How does a small protein grip a site made mostly of loops, where oily side chains lie beside charges and exposed backbone? On this thiol-disulfide oxidoreductase from Bacteroides, a binder must cover a tryptophan and several leucines without leaving nearby polar groups stripped of water and unpaired.

Target sequence: SNAKVTVGKSAPYFSLPNEKGEKLSRSAERFRNRYLLLNFWASWCDPQPEANAELKRLNKEYKKNKNFAMLGISLDIDREAWETAIKKDTLSWDQVCDFTGLSSETAKQYAILTLPTNILLSPTGKILARDIQGEALTGKLKELLKTE

Starting minibinder, 68 residues: MSKEKNPRKQIAILLLTYVKEREKKGDKEKVKVRLLFRDKKGKRKQFEIEIGDSEETREKIEKFEKED

This is the structural model for those sequences.
């Protein structure tokens, strides 16, 4: 295993372009001091409506919660495939992709060996969970964000 | 299914592109990846591959792509 990216460690830095070409990092205003769900994905990944429906539900549920944000980090190498998947599946939270596929420095630094993969970060940038989905993810967010 | 891009082909392109980049950099580190997708029939599948020797890896990718 890679000790640098285990639960409890500081998450690696990233700076990746969104659809407009704007570079987004964890220091961006919309992510700063928030729990941040990183969704590593690609357009060919399991396109099940249930998986995307879960992320859409979380996005809708926590959209106005100032302590939570979501970011999709795509490992696509084809811009058209990426943009088409975002529109088709209505992935309306922040999305970034630098089109480097498995050669992505961010994917290497986060030790992304399975796609898709979720990683949950604390407001201070520590890794709280890796490979978290379904009821485990929903339950953890309810616990972390229940003060609202 | 026929109206969507073939996920095996997209995965093959992703992996072959990665193998090519590794060759250019002389990267010899063995890496195991697991990719979850749906086949043309809508069934959940996974492809697990150890990326190492370029020729051996390309053969595995080609076989995976042709399984459709």
């Amino acid at each position: 295993s890679n000790a640098k990216v285990t639960v409890g460690k500081s998450a690696p830095y990233f700076s990746l372009p969104n659809e407009k070409g704007e570079k987004l990092s964890r220091s961006a205003e919309r992510f700063r001091n928030r729990y941040l769900l990183l969704n590593f994905w690609a357009s060919w990944c399991d396109p099940q409506p249930e998986a995307n429906a879960e992320l859409k539900r979380l996005n809708k549920e926590y959209k106005k919660n100032k302590n939570f944000a979501m970011l999709g980090i795509s490992l696509d190498i084809d811009r058209e495939a990426w943009e088409t998947a975002i529109k088709k599946d209505t992935l309306s939270w922040d999305q970034v992709c630098d089109f480097t596929g498995l050669s992505s420095e961010t994917a290497k630094q986060y030790a992304i060996l399975t796609l898709p993969t979720n990683i949950l970060l604390s407001p201070t940038g520590k890794i709280l969970a890796r490979d978290i989905q379904g009821e485990a993810l929903t339950g953890k967010l309810k616990e972390l964000l229940k003060t609202e | 299914m026929s109206k969507e891009k073939n996920p095996r082909k997209q995965i093959a392109i992703l992996l072959l592109t990665y193998v090519k980049e590794r060759e250019k950099k002389g990267d010899k580190e063995k890496v195991k990846v697991r990719l979850l997708f749906r086949d043309k029939k809508g069934k959940r599948k996974q492809f697990e591959i150890e990326i190492g020797d370029s020729e051996e890896t390309r053969e595995k990718i080609e076989k995976f792509e042709k399984e459709d």

At the outset, the binder's first helix lies against target W44, I77 and G101 to S103. Its first strand forms backbone hydrogen bonds with target D46, L113 and L115. All structures and binding outcomes here are computed rather than measured. Each step changes the best design so far, called the reference, and changes carry forward only when they improve on it.

## Step 1: R34L/L35M

Should the R34L/L35M variant bind worse than the starting design? Yes, it is predicted to bind far worse. Binder R34 pairs its backbone with target L113 and L115 and rests on T114, while binder L35 sits against target W44 and L115. The variant cannot be placed reliably on the target, so we cannot tell which replacement does the harm.

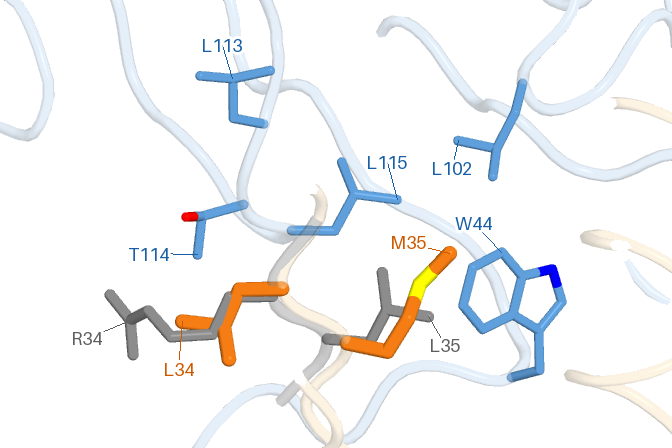
R34L/L35M near target W44, L102 and L113 to L115, with old side chains gray, new ones orange and target residues blue. Each close-up shows one of several predicted models, with close polar atoms joined by dashes; the text follows the consensus of the predictions, so the two can differ.

## Step 2: F37I/R38E

Does F37I/R38E cost us anything? Yes, much of the predicted binding is lost, and no dependable binding arrangement emerges. Binder F37 only grazes the target, but its strand neighbor R38 forms a salt bridge with target D46. Glutamate would put one negative charge beside another, a plausible cause, although F37I may contribute.

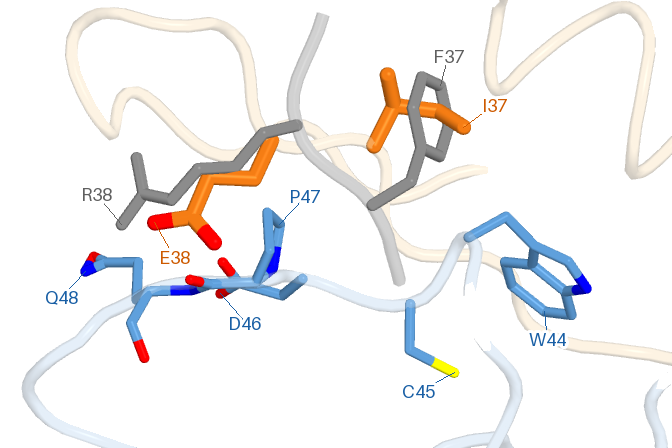
F37I/R38E laid onto the earlier design's pose, beside target W44 to Q48.

## Step 3: L14M/E21D

Does the L14M/E21D variant bind more tightly or more loosely? More tightly, the prediction says, and it becomes the reference. On the first helix, flexible M14 keeps leucine's contacts with target W44 and L102. Binder D21 hydrogen-bonds to target S103, which the longer glutamate hardly met, and binder V33 gains contact with target L113. The shorter acid may suit the serine hydroxyl better, but neither change is tested alone.

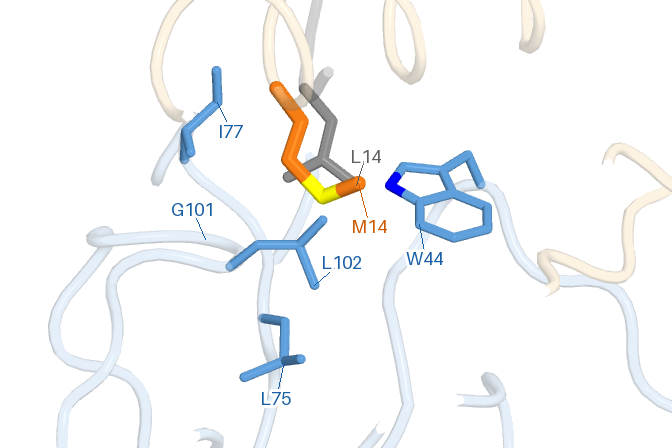
L14M among target W44, L75, I77, G101 and L102.

## Step 4: L36R/R44L

What does L36R/R44L do to binding? Nothing notable in the prediction, so the reference stays. Binder R36 gives up leucine's contact with target P116 but keeps the backbone bond to L115, which uses no side-chain atoms. Binder position 44, on the second strand, has no lasting target contact in either design.

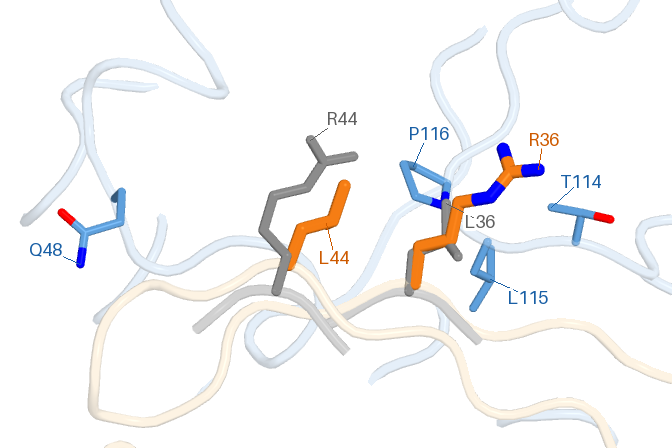
L36R/R44L with target Q48, T114, L115 and P116.

## Step 5: P7E/Y18L/L35F/L36S

Should we expect worse binding from P7E/Y18L/L35F/L36S? Yes, the computed result is far worse, with no trustworthy placement. In the reference, binder P7 skims target W44, Y18 covers target L102 and S103, and the strand's L35 and L36 both meet target L115. Phenylalanine might crowd position 35, but four simultaneous changes leave the cause open.

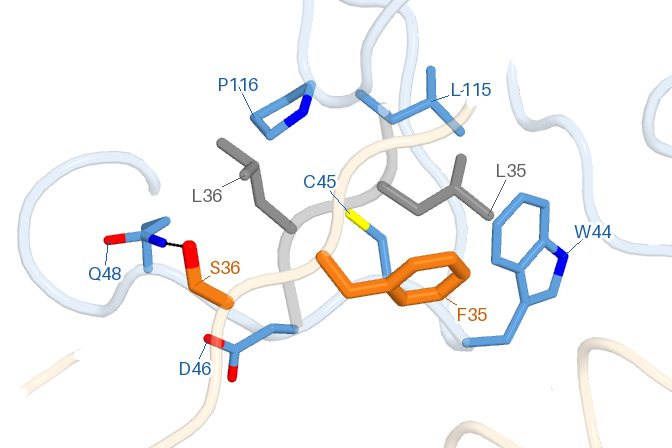
L35F/L36S near target W44, D46, L115 and P116.

## Step 6: I13M/Y18E

Is there a price for I13M/Y18E? No, predicted binding holds, and we keep the reference. Binder M13 touches target I77 as isoleucine did. Binder E18 still lies on target L102, adding hydrogen bonds to S103 and a salt bridge with K108. Meanwhile, binder D21 loses its bond to that serine, and binder K25 comes near the like-charged target K108. These gains and losses may cancel.

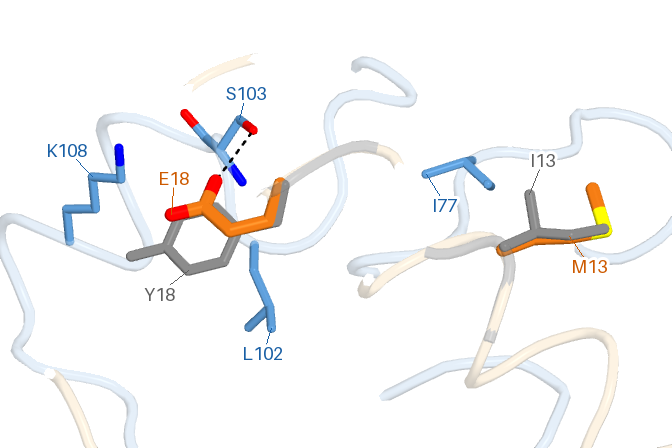
I13M/Y18E with target I77, L102, S103 and K108.

## Step 7: Y18T/R34S/L36R/R38H

Is the grip tighter or looser with Y18T/R34S/L36R/R38H? Far looser by prediction, and the variant finds no reliable position. L36R was tolerated in step 4, so suspicion falls on the other changes. They shorten binder side chains that rested on target L102 and S103, on T114 and on P49, perhaps removing too much support at once.

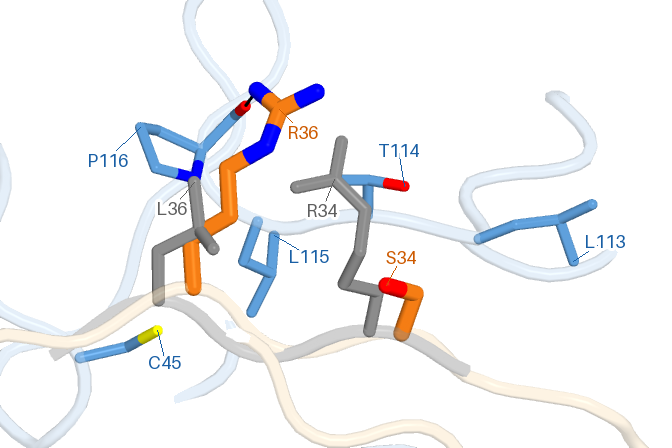
R34S/L36R beside target C45 and L113 to P116.

## Step 8: L36N/T57S

How does L36N/T57S affect binding? It strengthens predicted binding, and both changes carry forward. Binder N36 gives up contact with target P116, but its backbone pairs with D46 and L115, and its side-chain amide also bonds to the L115 backbone. Satisfying that exposed backbone is the likelier source of the gain, since binder position 57, on the second helix, makes no stable target contact.

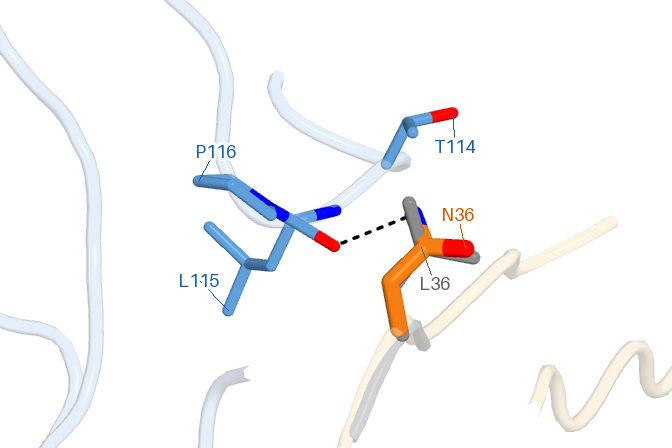
L36N beside target T114, L115 and P116.

## Step 9: V33A/R38Y

Would V33A/R38Y bind worse than the reference? Yes, far worse in the model. Binder V33 touches target L102 and L113, whereas the small alanine scarcely reaches L113. Binder Y38 lies against target P47 and Q48 but lacks the charge for arginine's salt bridge with D46. The binder also shifts, perhaps because its strand loses support at two points.

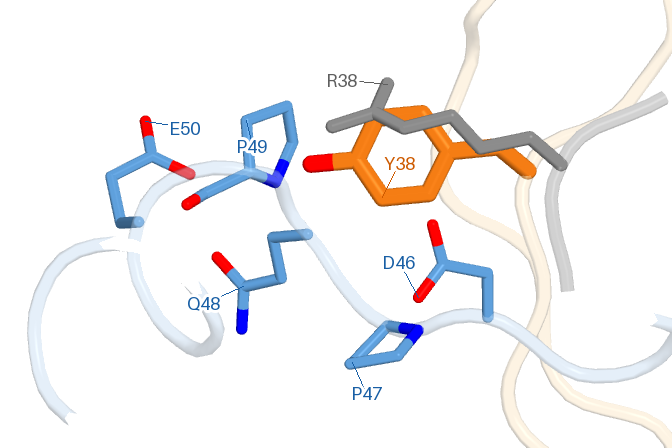
R38Y with target D46 to E50.

## Step 10: R34T/F37L

Do we lose anything with R34T/F37L? Yes, binding is predicted to weaken. Binder T34 keeps the backbone bonds to target L113 and L115 and the contact with T114, and binder L37 still touches target W44. Binder R44 does lose contact with target D46, but these largely unchanged contacts offer little explanation.

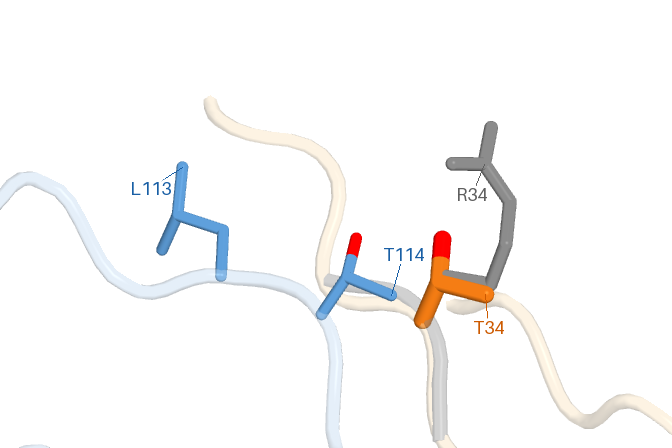
R34T beside target L113 and T114.

## Step 11: N6D/M14L/D21E/N36L

Does N6D/M14L/D21E/N36L hold the target more tightly or more loosely? Much more loosely, as modelled. Apart from N6D, in a loop off the interface, these changes restore starting residues. Binder L14 loses methionine's contact with target I77, E21 hardly meets target S103, and L36 has no amide to offer target L115. The result supports the earlier gains without separating their contributions.

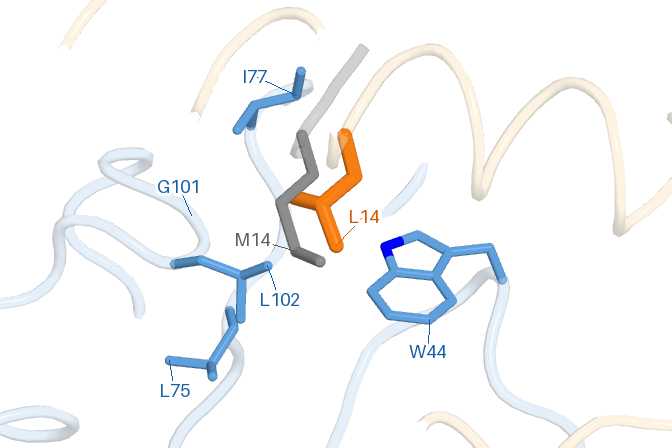
M14L among target W44, L75, I77, G101 and L102.

## Step 12: M14I/Y18L/V33I/R34Y

What happens with M14I/Y18L/V33I/R34Y? Predicted binding weakens greatly. Binder positions 14, 18 and 34 keep most of their partners, but I33 leaves target L102 and only brushes L113. Binder I11 also loses target W44, and binder N36 loses its backbone pairing with target L115. The new shapes may disturb how helix and strand sit together on the site.

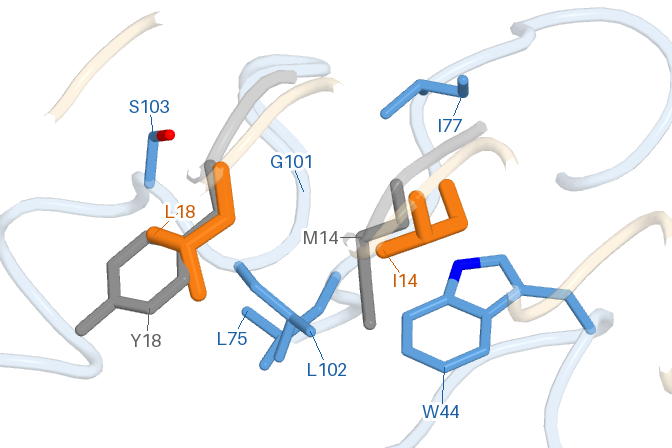
M14I/Y18L near target W44, I77, L102 and S103.

## Step 13: L16R/K24E/D27I/V33Y

Should L16R/K24E/D27I/V33Y bind worse? No, it is expected to bind better, and it becomes the reference. Binder Y33 presents a broad ring to valine's partners, target L102 and L113. Binder R16 and E24 stay off the interface, I27 grazes target K108, and binder K25 no longer sits near that positive charge. Fuller packing and reduced repulsion could both help, though no change is isolated.

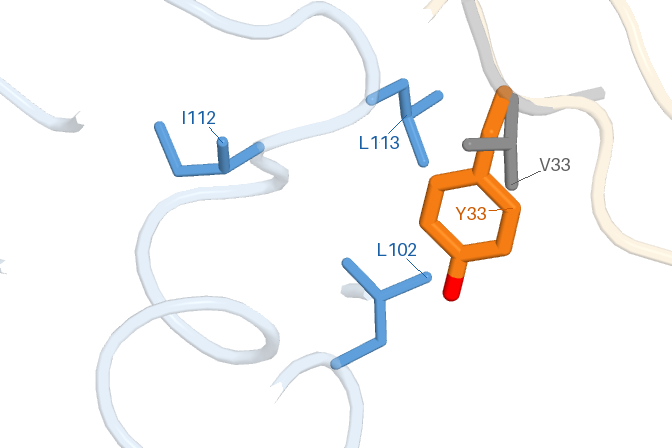
V33Y with target L102, I112 and L113.

## Step 14: E24K/E65L

Does E24K/E65L cost any binding? No, computed binding holds, and the reference stays. Neither of these helical binder positions engages the target before or after. Because restoring K24 is tolerated here, K24E probably did not drive the previous gain.

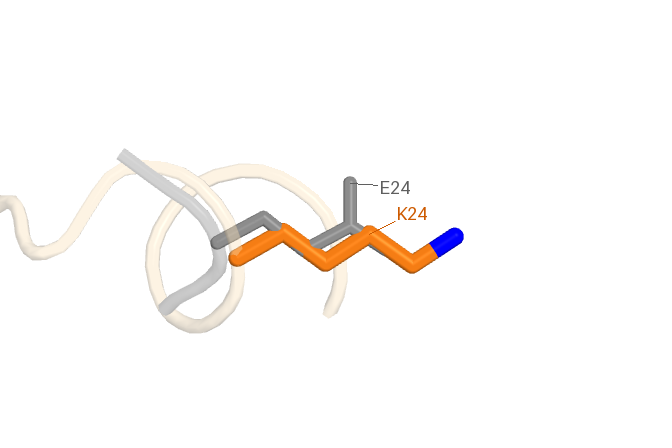
E24K, with no target residue close enough to be drawn.

## Step 15: L15I/L35V

Will L15I/L35V bind more tightly or more loosely? Far more loosely, according to the prediction. Binder position 15 only skims target L102 either way. The shorter V35 keeps target W44 but no longer reaches L115, and the binder's helix loses contacts from Q10 and I11 to target W44 and from M14 to target L102. Leucine's shape at 35 may help seat the whole interface.

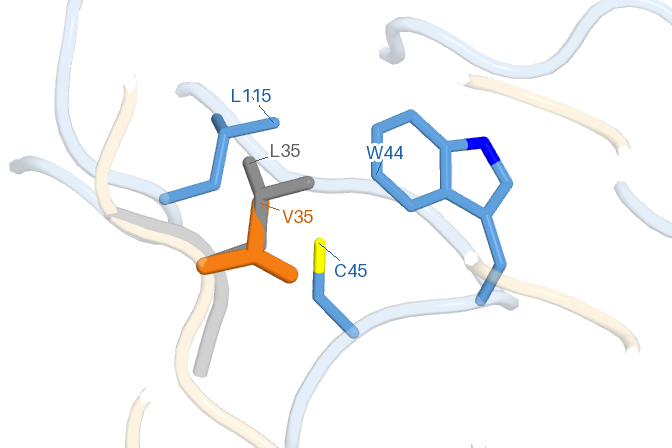
L35V with target W44, C45 and L115.

## Step 16: Q10R/D21E/K32E/Y33V

What does Q10R/D21E/K32E/Y33V do to binding? It sharply weakens it in the model. Binder R10 still touches target W44, E21 still bonds to target S103, and position 32 remains peripheral. Binder V33 keeps target L102 but loses L113, and the binder shifts. This fits a useful role for tyrosine, although valine served in earlier references and the altered charges could also matter.

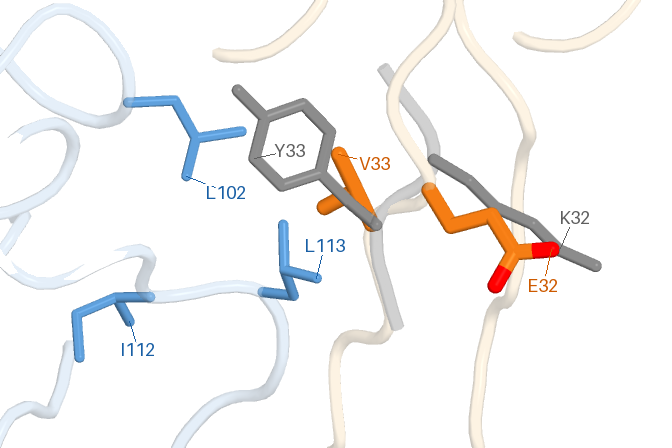
K32E/Y33V near target L102, I112 and L113.

## Step 17: L35Y/N36Q

Is L35Y/N36Q likely to bind worse than the reference? Yes, the predicted loss is large. Binder Y35 keeps target W44 but trades L115 for C45 and L102. Binder Q36, one carbon longer than asparagine, loses the hydrogen bonds to target L115, and binder R34 loses its own. Extra bulk at either position may push the strand out of alignment.

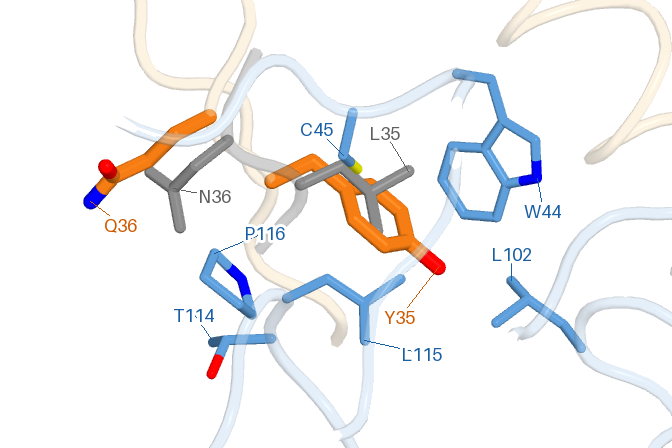
L35Y/N36Q among target W44, C45, L102 and T114 to P116.

## Step 18: L15E/Y33F

Does L15E/Y33F carry a cost? Yes, predicted binding falls steeply. Binder F33 retains tyrosine's partners, target L102 and L113. Binder E15 now presses on target L102, which leucine only brushed, while binder M14 loses that contact and F37 loses target W44. A charge against an oily surface is a likely problem, but the missing tyrosine hydroxyl cannot be excluded.

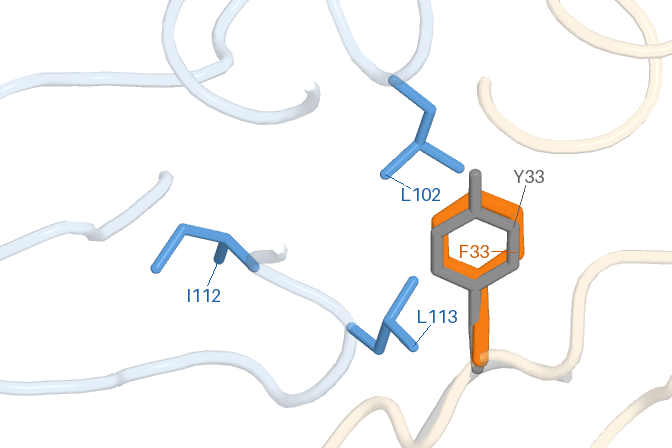
Y33F with target L102, I112 and L113.

## What the predictions favor

The best design comes from step 13 and is predicted to bind far better than the start, with a confidently modelled interface. It carries L14M/L16R/E21D/K24E/D27I/V33Y/L36N/T57S.

Final sequence: MSKEKNPRKQIAIMLRTYVKDREEKGIKEKVKYRLNFRDKKGKRKQFEIEIGDSEESREKIEKFEKED

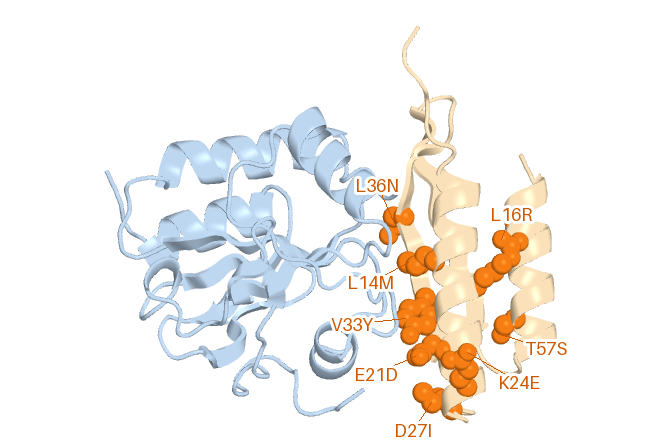
The whole final complex, with the target pale blue, the binder pale orange and side chains that differ from the start as orange spheres.

The predictions favor a binder strand that pairs with the backbone of target L113 and L115. Along that strand, they prefer tyrosine at 33 over target L102 and L113, arginine at 34 against target T114, and leucine at 35 against target W44 and L115. Asparagine at 36 supplies a short amide for the target's backbone, and arginine at 38 offers a positive charge to target D46.

Binder Q10, I11 and M14 on the helix join F37 on the strand in covering target W44, with the flexible methionine also reaching target I77 and L102. Binder Y18 and the short acid D21 meet target S103, although glutamate at 18 appears to be a workable alternative.

Since every step combines changes, these preferences remain inferences. They argue against shrinking binder position 33, making 35 smaller or aromatic, lengthening the amide at 36, replacing the arginines at 34 and 38, or placing an acid at 15. Above all, the predictions favor side chains that cover the target's oily patches while leaving the strand's backbone hydrogen bonds intact.